# Substitutions in a minibinder against a DsrE/DsrF-like family protein

The target is a DsrE/DsrF-like family protein: MKLFIFRHSALSFQIQENLLRLEVYIQSLIASGQEPKEKVLVFVENLALPLVINQNVLEFSHQVRLVALKFQELIRKYNIEMICCSRSLLEWGYATEWVVLPEDKIGVHDLFNSEKYNIEQIFV

Starting binder: MSERARRVYEEIAAEIERRAPDDPAARELLDLARRAAREDGEAGERLIEGLKAHHRRNVALVASGEEPGKVTSEDAILMLDRIMSLLEEWRSQ

Predicted starting complex, target first:
């Protein structure tokens, strides 16, 4: 699997670049007849947390809201597995109930040593 | 301190001054940013903690339906992203 880590501000060039990499990779998988849900893992932490916050719970700027909604729709559309860092939520003052993920996707996971995911490449 | 690092702190100071020139809490952050631009490492560390605290405070205000500050949580996050990116780059060398 390829791991996409989002840790920069939703308005940063790093986030825009990483989101483009994710979109391009998803399209290449579809073009080759592969299922994105079997090849892609997404992890969200630190300054990227607005991407996984319910946009009806906290008011973000229009630009942040657009990025977050586009990101959330991409994940939902292709049934991508996404994990949110629980330590980041605490550090940055967000409540776990504000996250658009079920509680079993909110945590700290050793993604690099997990046999479940078999991570072959990491994008940040 | 590199020229890039100095410029980041100077830009943070200018943005804080532009948004909230009369806010006492923002004034403290402004002072820390200016001192960090002058190679005061302790001020740089305090700026990071101050921006995190400012962000948490504004998240709580928004969540309770209160009026947030003129330096918003999103502004603080962008400033922190700039600082943390510098620190990450430095550690990888």
């Amino acid at each position: 699997m390829k791991l996409f880590i989002f840790r920069h501000s939703a308005l940063s060039f790093q986030i825009q670049e990483n989101l483009l990499r994710l979109e391009v990779y998803i399209q290449s998988l579809i073009a080759s007849g592969q299922e994105p849900k079997e090849k892609v893992l997404v992890f969200v932490e630190n300054l990227a947390l607005p991407l996984v916050i319910n946009q009806n719970v906290l008011e973000f700027s229009h630009q942040v809201r657009l990025v977050a909604l586009k990101f959330q729709e991409l994940i939902r559309k292709y049934n991508i597995e996404m994990i949110c860092c629980s330590r980041s939520l605490l550090e940055w003052g967000y409540a776990t109930e504000w996250v658009v993920l079920p509680e079993d996707k909110i945590g700290v996971h050793d993604l690099f040593n997990s046999e479940k995911y078999n991570i072959e490449q990491i994008f940040v | 301190m590199s020229e890039r690092a100095r410029r980041v702190y100077e830009e943070i100071a200018a943005e804080i001054e532009r948004r909230a020139p009369d806010d006492p809490a923002a004034r403290e952050l402004l002072d820390l940013a200016r001192r960090a631009a002058r190679e005061d490492g302790e001020a740089g560390e305090r700026l990071i903690e101050g921006l995190k605290a400012h962000h948490r405070r504004n998240v709580a205000l928004v969540a309770s339906g209160e009026e947030p500050g003129k330096v918003t949580s999103e502004d603080a996050i962008l400033m922190l992203d700039r600082i943390m990116s510098l620190l990450e780059e430095w550690r990888s060398q």

All structures and binding outcomes here are computed, and none has been measured experimentally.

## 1. D to M at position 81

With D to M at position 81, in helix 4, the binder is predicted to bind worse. D81 hydrogen-bonds to target H8 and the S9 backbone. Methionine touches target S9, L11 and S12 but makes neither bond, suggesting that this site prefers a polar group.

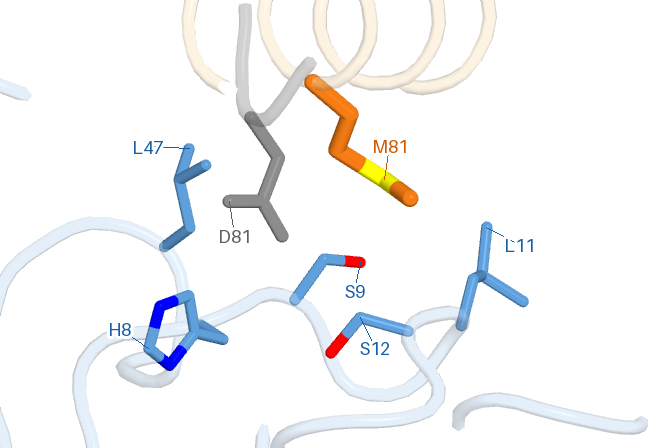
D to M at position 81, with the old side chain gray, the new one orange, and target H8, S9, L11, S12 and L47 blue. In every panel, a dashed line is a polar contact in that particular model; the discussion ignores those that don't recur across predictions.

## 2. V to H at position 62

V to H at position 62, in helix 3, ranks about level with the parent and is not kept. Valine touches target E59; histidine also reaches L58 and hydrogen-bonds to the E59 backbone. Extra contacts need not mean a better design.

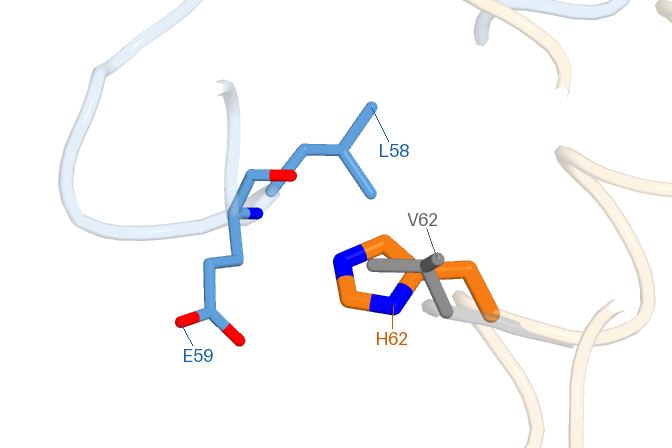
V to H at position 62, beside target L58 and E59.

## 3. I to Y at position 77

Predicted affinity is far lower with I to Y at position 77, in helix 4. Isoleucine rests against target S9 and L47. Tyrosine trades S9 for target P50, W92 and Y94, hydrogen-bonding to the last. Its large, polar-tipped ring may fit this spot poorly despite those additions.

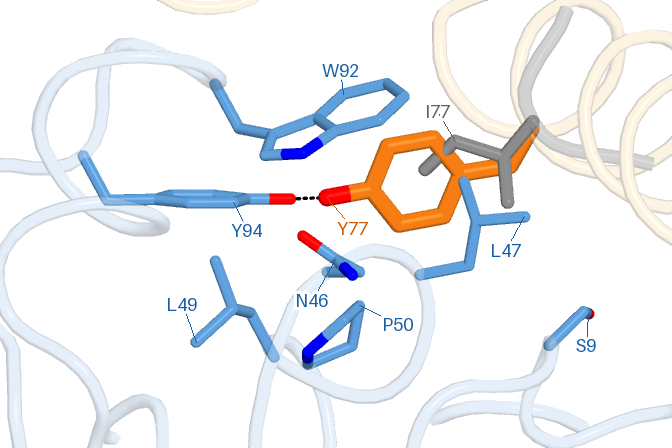
I to Y at position 77, with target S9, L47, P50, W92 and Y94.

## 4. H to W at position 55, E to K at position 88

Combining H to W at position 55 (helix 3) with E to K at position 88 (helix 4) ranks far lower. In the parent, H55 lies against target W92 and Y94 and bonds to the W92 backbone, while E88 grazes target R7 and H8. The new complex cannot be modeled reliably, and neither substitution can be blamed alone.

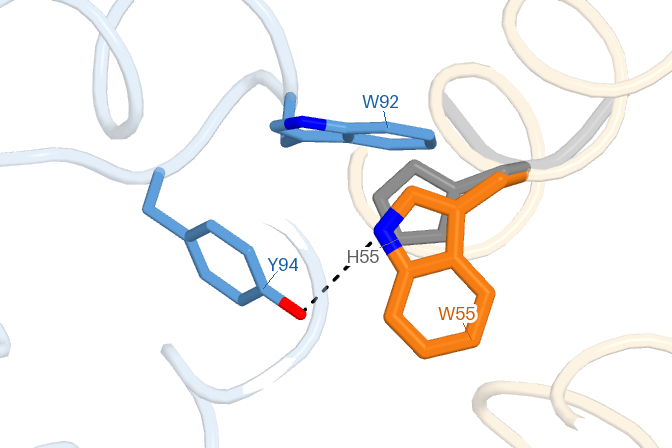
H to W at position 55, with target W92 and Y94.

## 5. P to E at position 21, E to N at position 74

P to E at position 21 plus E to N at position 74 is inferior by the score. Position 21, in a loop, has no consistent target contact either way. On helix 4, E74 hydrogen-bonds to both side chain and backbone of target S61, whereas the shorter asparagine only brushes S61 and V64. That loss is the likelier cause, though it is not isolated.

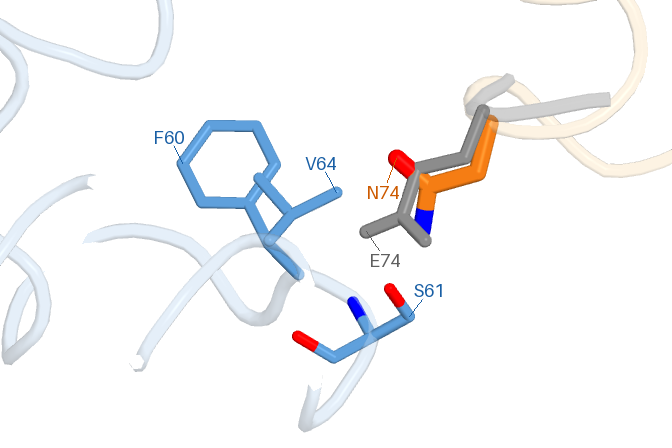
E to N at position 74, near target F60, S61 and V64.

## 6. L to M at position 80

L to M at position 80, in helix 4, leaves predicted affinity essentially unchanged, so the parent stays. Methionine retains leucine's contact with target W92 and adds L47. Changes elsewhere may cancel out: binder H55 gains a hydrogen bond to target Y94, while binder E74 loses one to the target S61 backbone.

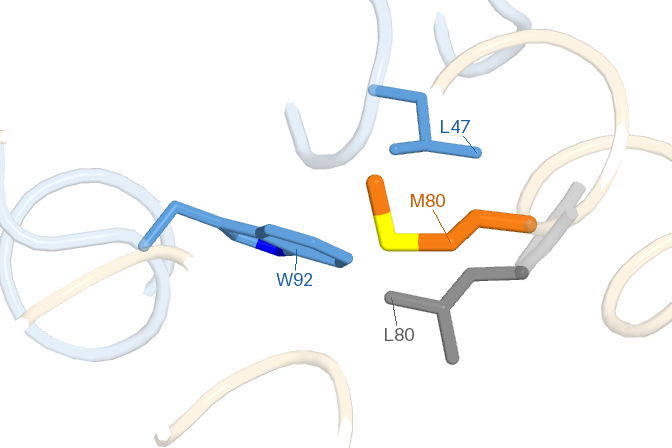
L to M at position 80, beside target L47 and W92.

## 7. E to Q at position 74

The design with E to Q at position 74 is predicted to bind worse. Glutamine still touches target V64 but loses both bonds to S61. Since the two side chains have similar reach, the carboxylate itself probably matters.

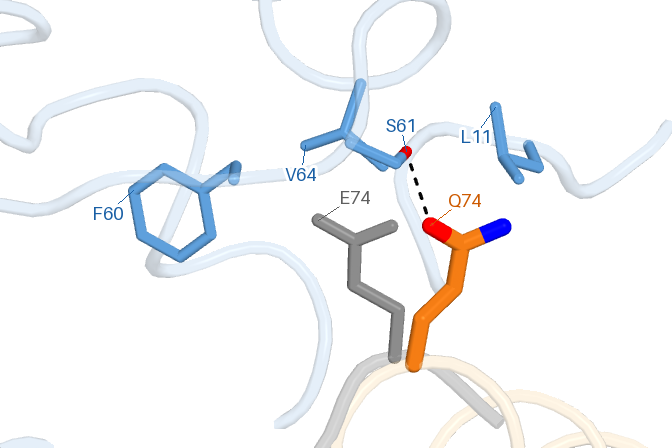
E to Q at position 74, with target L11, F60, S61 and V64.

## 8. V to T at position 62, A to M at position 63

V to T at position 62 with A to M at position 63, both in helix 3, ranks about the same, and neither is kept. Threonine gives up target E59 and only skims L58. Methionine keeps alanine's contact with target W98 and adds L58, with no evident net benefit.

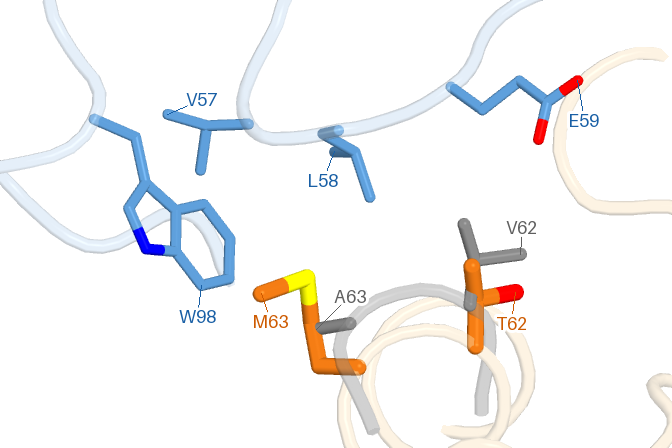
V to T at position 62 and A to M at position 63, with target L58, E59 and W98.

## 9. V to A at position 59

V to A at position 59, in helix 3, is far inferior by the score. Valine sits against the rings of target Y94 and W98. Alanine's smaller nonpolar surface may be inadequate there, but no trustworthy binding arrangement emerges to confirm this.

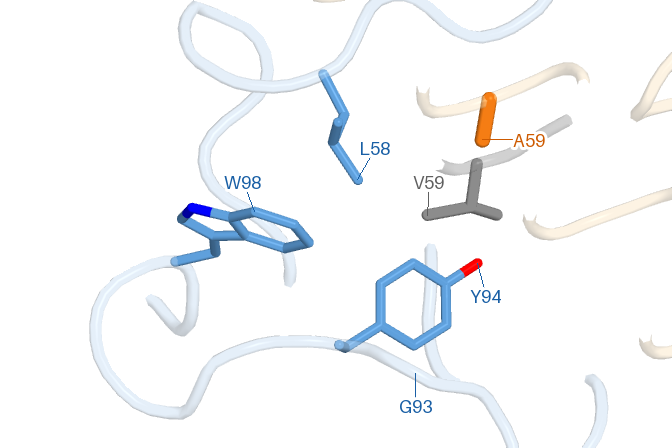
V to A at position 59, with target L58, G93, Y94 and W98.

## 10. I to R at position 48

I to R at position 48, in helix 3, is predicted to bind better, and this design becomes the parent. Neither residue consistently touches the target. Binder R56 gains a hydrogen bond to the target L90 backbone, so the effect may be indirect, but the contacts do not establish a cause.

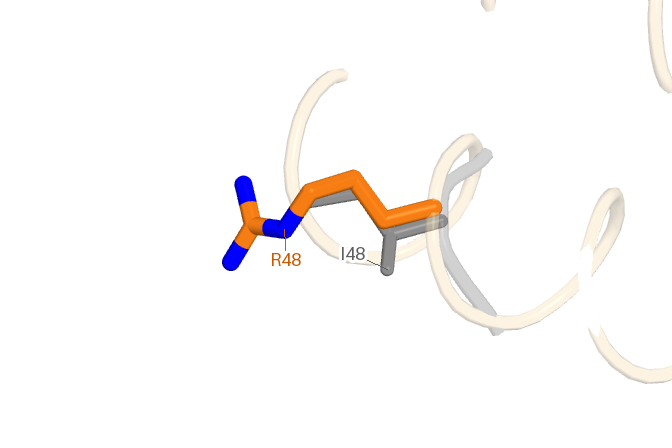
I to R at position 48, with no target residue near enough to draw.

## 11. A to V at position 63, D to N at position 81

A to V at position 63 together with D to N at position 81 ranks higher, and both carry forward. Valine touches target W98, as alanine does. Asparagine stays against target H8, S9 and L47, but exchanges aspartate's bond to H8 for bonds to Q14 and the S9 backbone. An amide both donates and accepts hydrogen bonds, which may suit this site, although this design cannot separate the two substitutions.

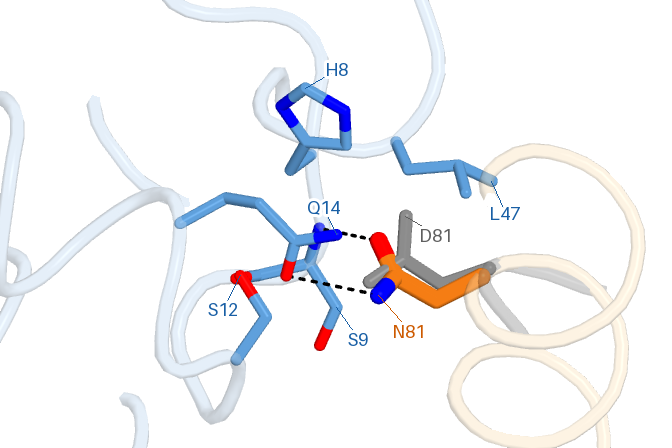
D to N at position 81, among target H8, S9, Q14 and L47.

## 12. V to D at position 62

Predicted affinity is lower with V to D at position 62. Aspartate keeps valine's contact in this parent, target L58, and bonds to the E59 backbone. It also brings a negative charge close to that of target E59, and repulsion plausibly outweighs the new bond.

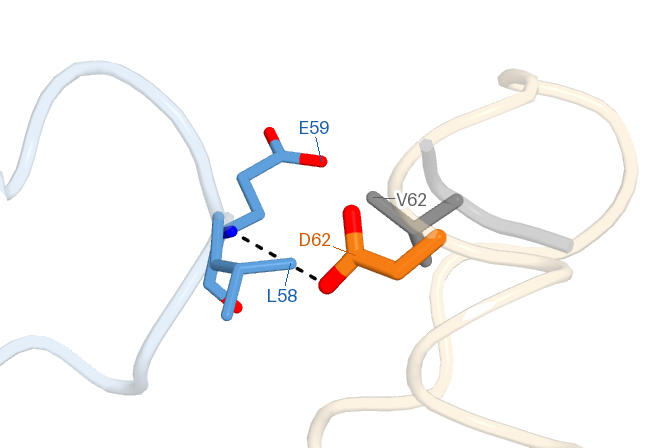
V to D at position 62, beside target L58 and E59.

## 13. E to P at position 74, L to A at position 80

E to P at position 74 with L to A at position 80 is predicted to bind far worse. Proline loses glutamate's hold on target S61 and V64, while alanine loses target L47 and hardly reaches W92. The binder shifts, and its I77 leaves target S9 and L47. Lost bonds, reduced packing and helix strain from proline could all contribute.

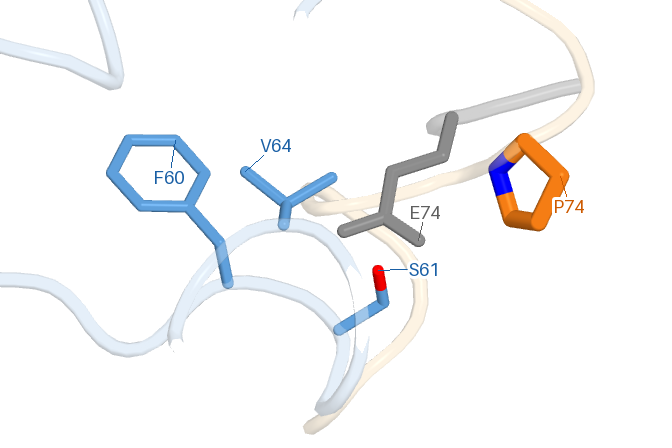
E to P at position 74, with target F60, S61 and V64.

## 14. N to D at position 81

The reversal, N to D at position 81, ranks lower, so asparagine stays. Aspartate bonds to target H8 and the S9 backbone but lacks asparagine's bond to Q14. Because binder V63 is unchanged, this comparison isolates a preference for the neutral amide over the carboxylate.

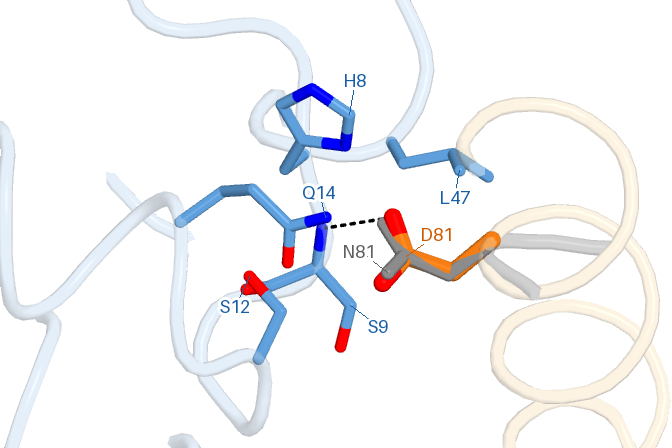
N to D at position 81, among target H8, S9, Q14 and L47.

## 15. S to I at position 73

S to I at position 73, in helix 4, is superior by the score and joins the parent. Serine has no lasting target contact, whereas isoleucine lightly touches target L58 and F60. Nonpolar surface there may help, though such faint contacts are a thin explanation. Binder N81 also loses its bond to target Q14, so that bond appears dispensable.

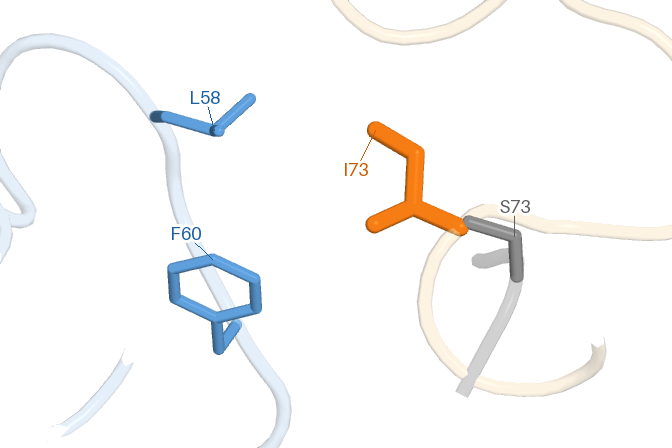
S to I at position 73, near target L58 and F60.

## 16. K to V at position 52

With K to V at position 52, in helix 3, predicted affinity is lower. Both residues touch target W92, but only lysine reaches E91 and forms a salt bridge. Losing that charge pair is the likely cost.

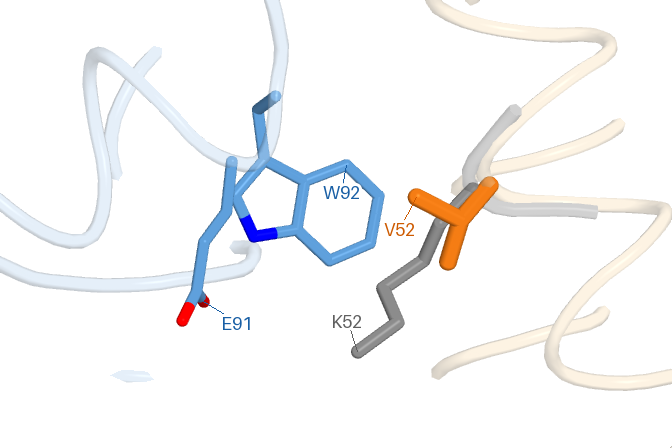
K to V at position 52, with target E91 and W92.

## 17. E to Y at position 74

E to Y at position 74 ranks far lower. Tyrosine bonds to target S9 and the A10 backbone and contacts L11, F60 and V64, but abandons glutamate's bonds to S61. Binder H55 also loses its bond to the target W92 backbone. The new interactions apparently cannot replace the old ones.

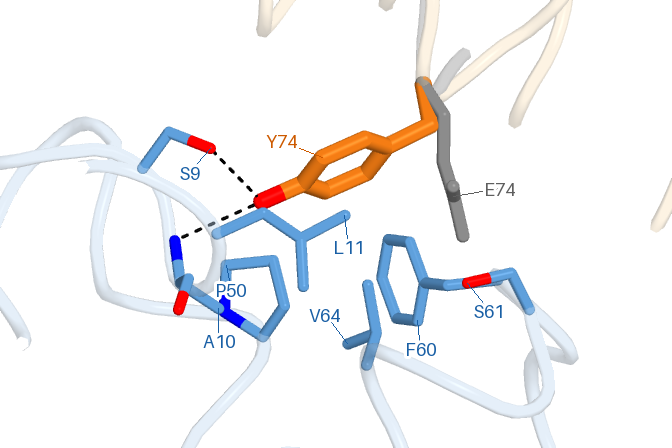
E to Y at position 74, with target S9, A10, L11, F60, S61 and V64.

## What the predictions favor

The best is design 15, which carries R48, V63, I73 and N81 and ranks far higher than the start: MSERARRVYEEIAAEIERRAPDDPAARELLDLARRAAREDGEAGERLREGLKAHHRRNVALVVSGEEPGKVTIEDAILMLNRIMSLLEEWRSQ

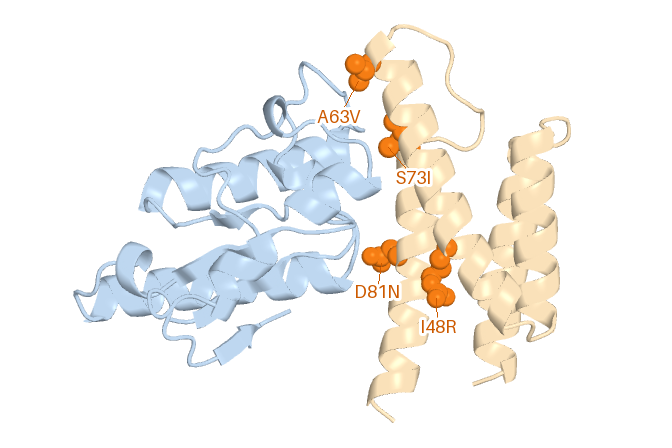
The final complex, with the target pale blue, the binder pale orange and the substituted side chains as orange spheres.

Binder helices 3 and 4 carry the confidently modeled interface. On helix 3, the predictions favor a positive K52 opposite target E91 and a nonpolar residue larger than alanine at position 59, against target L58 and W98. Binder H55 and R56 bond to the target backbone at W92 and E91, respectively. Binder R48 is favored without steady contact.

On helix 4, they favor glutamate at 74 for target S61, asparagine at 81 for target H8 and S9, and isoleucine at 73 and 77. Position 80 accepts leucine or methionine against target W92.

The predictions argue against replacing binder E74, putting tyrosine at 77 or methionine at 81, and placing an acid at 62 beside target E59. Preserving well-matched interactions generally counts for more than adding contacts.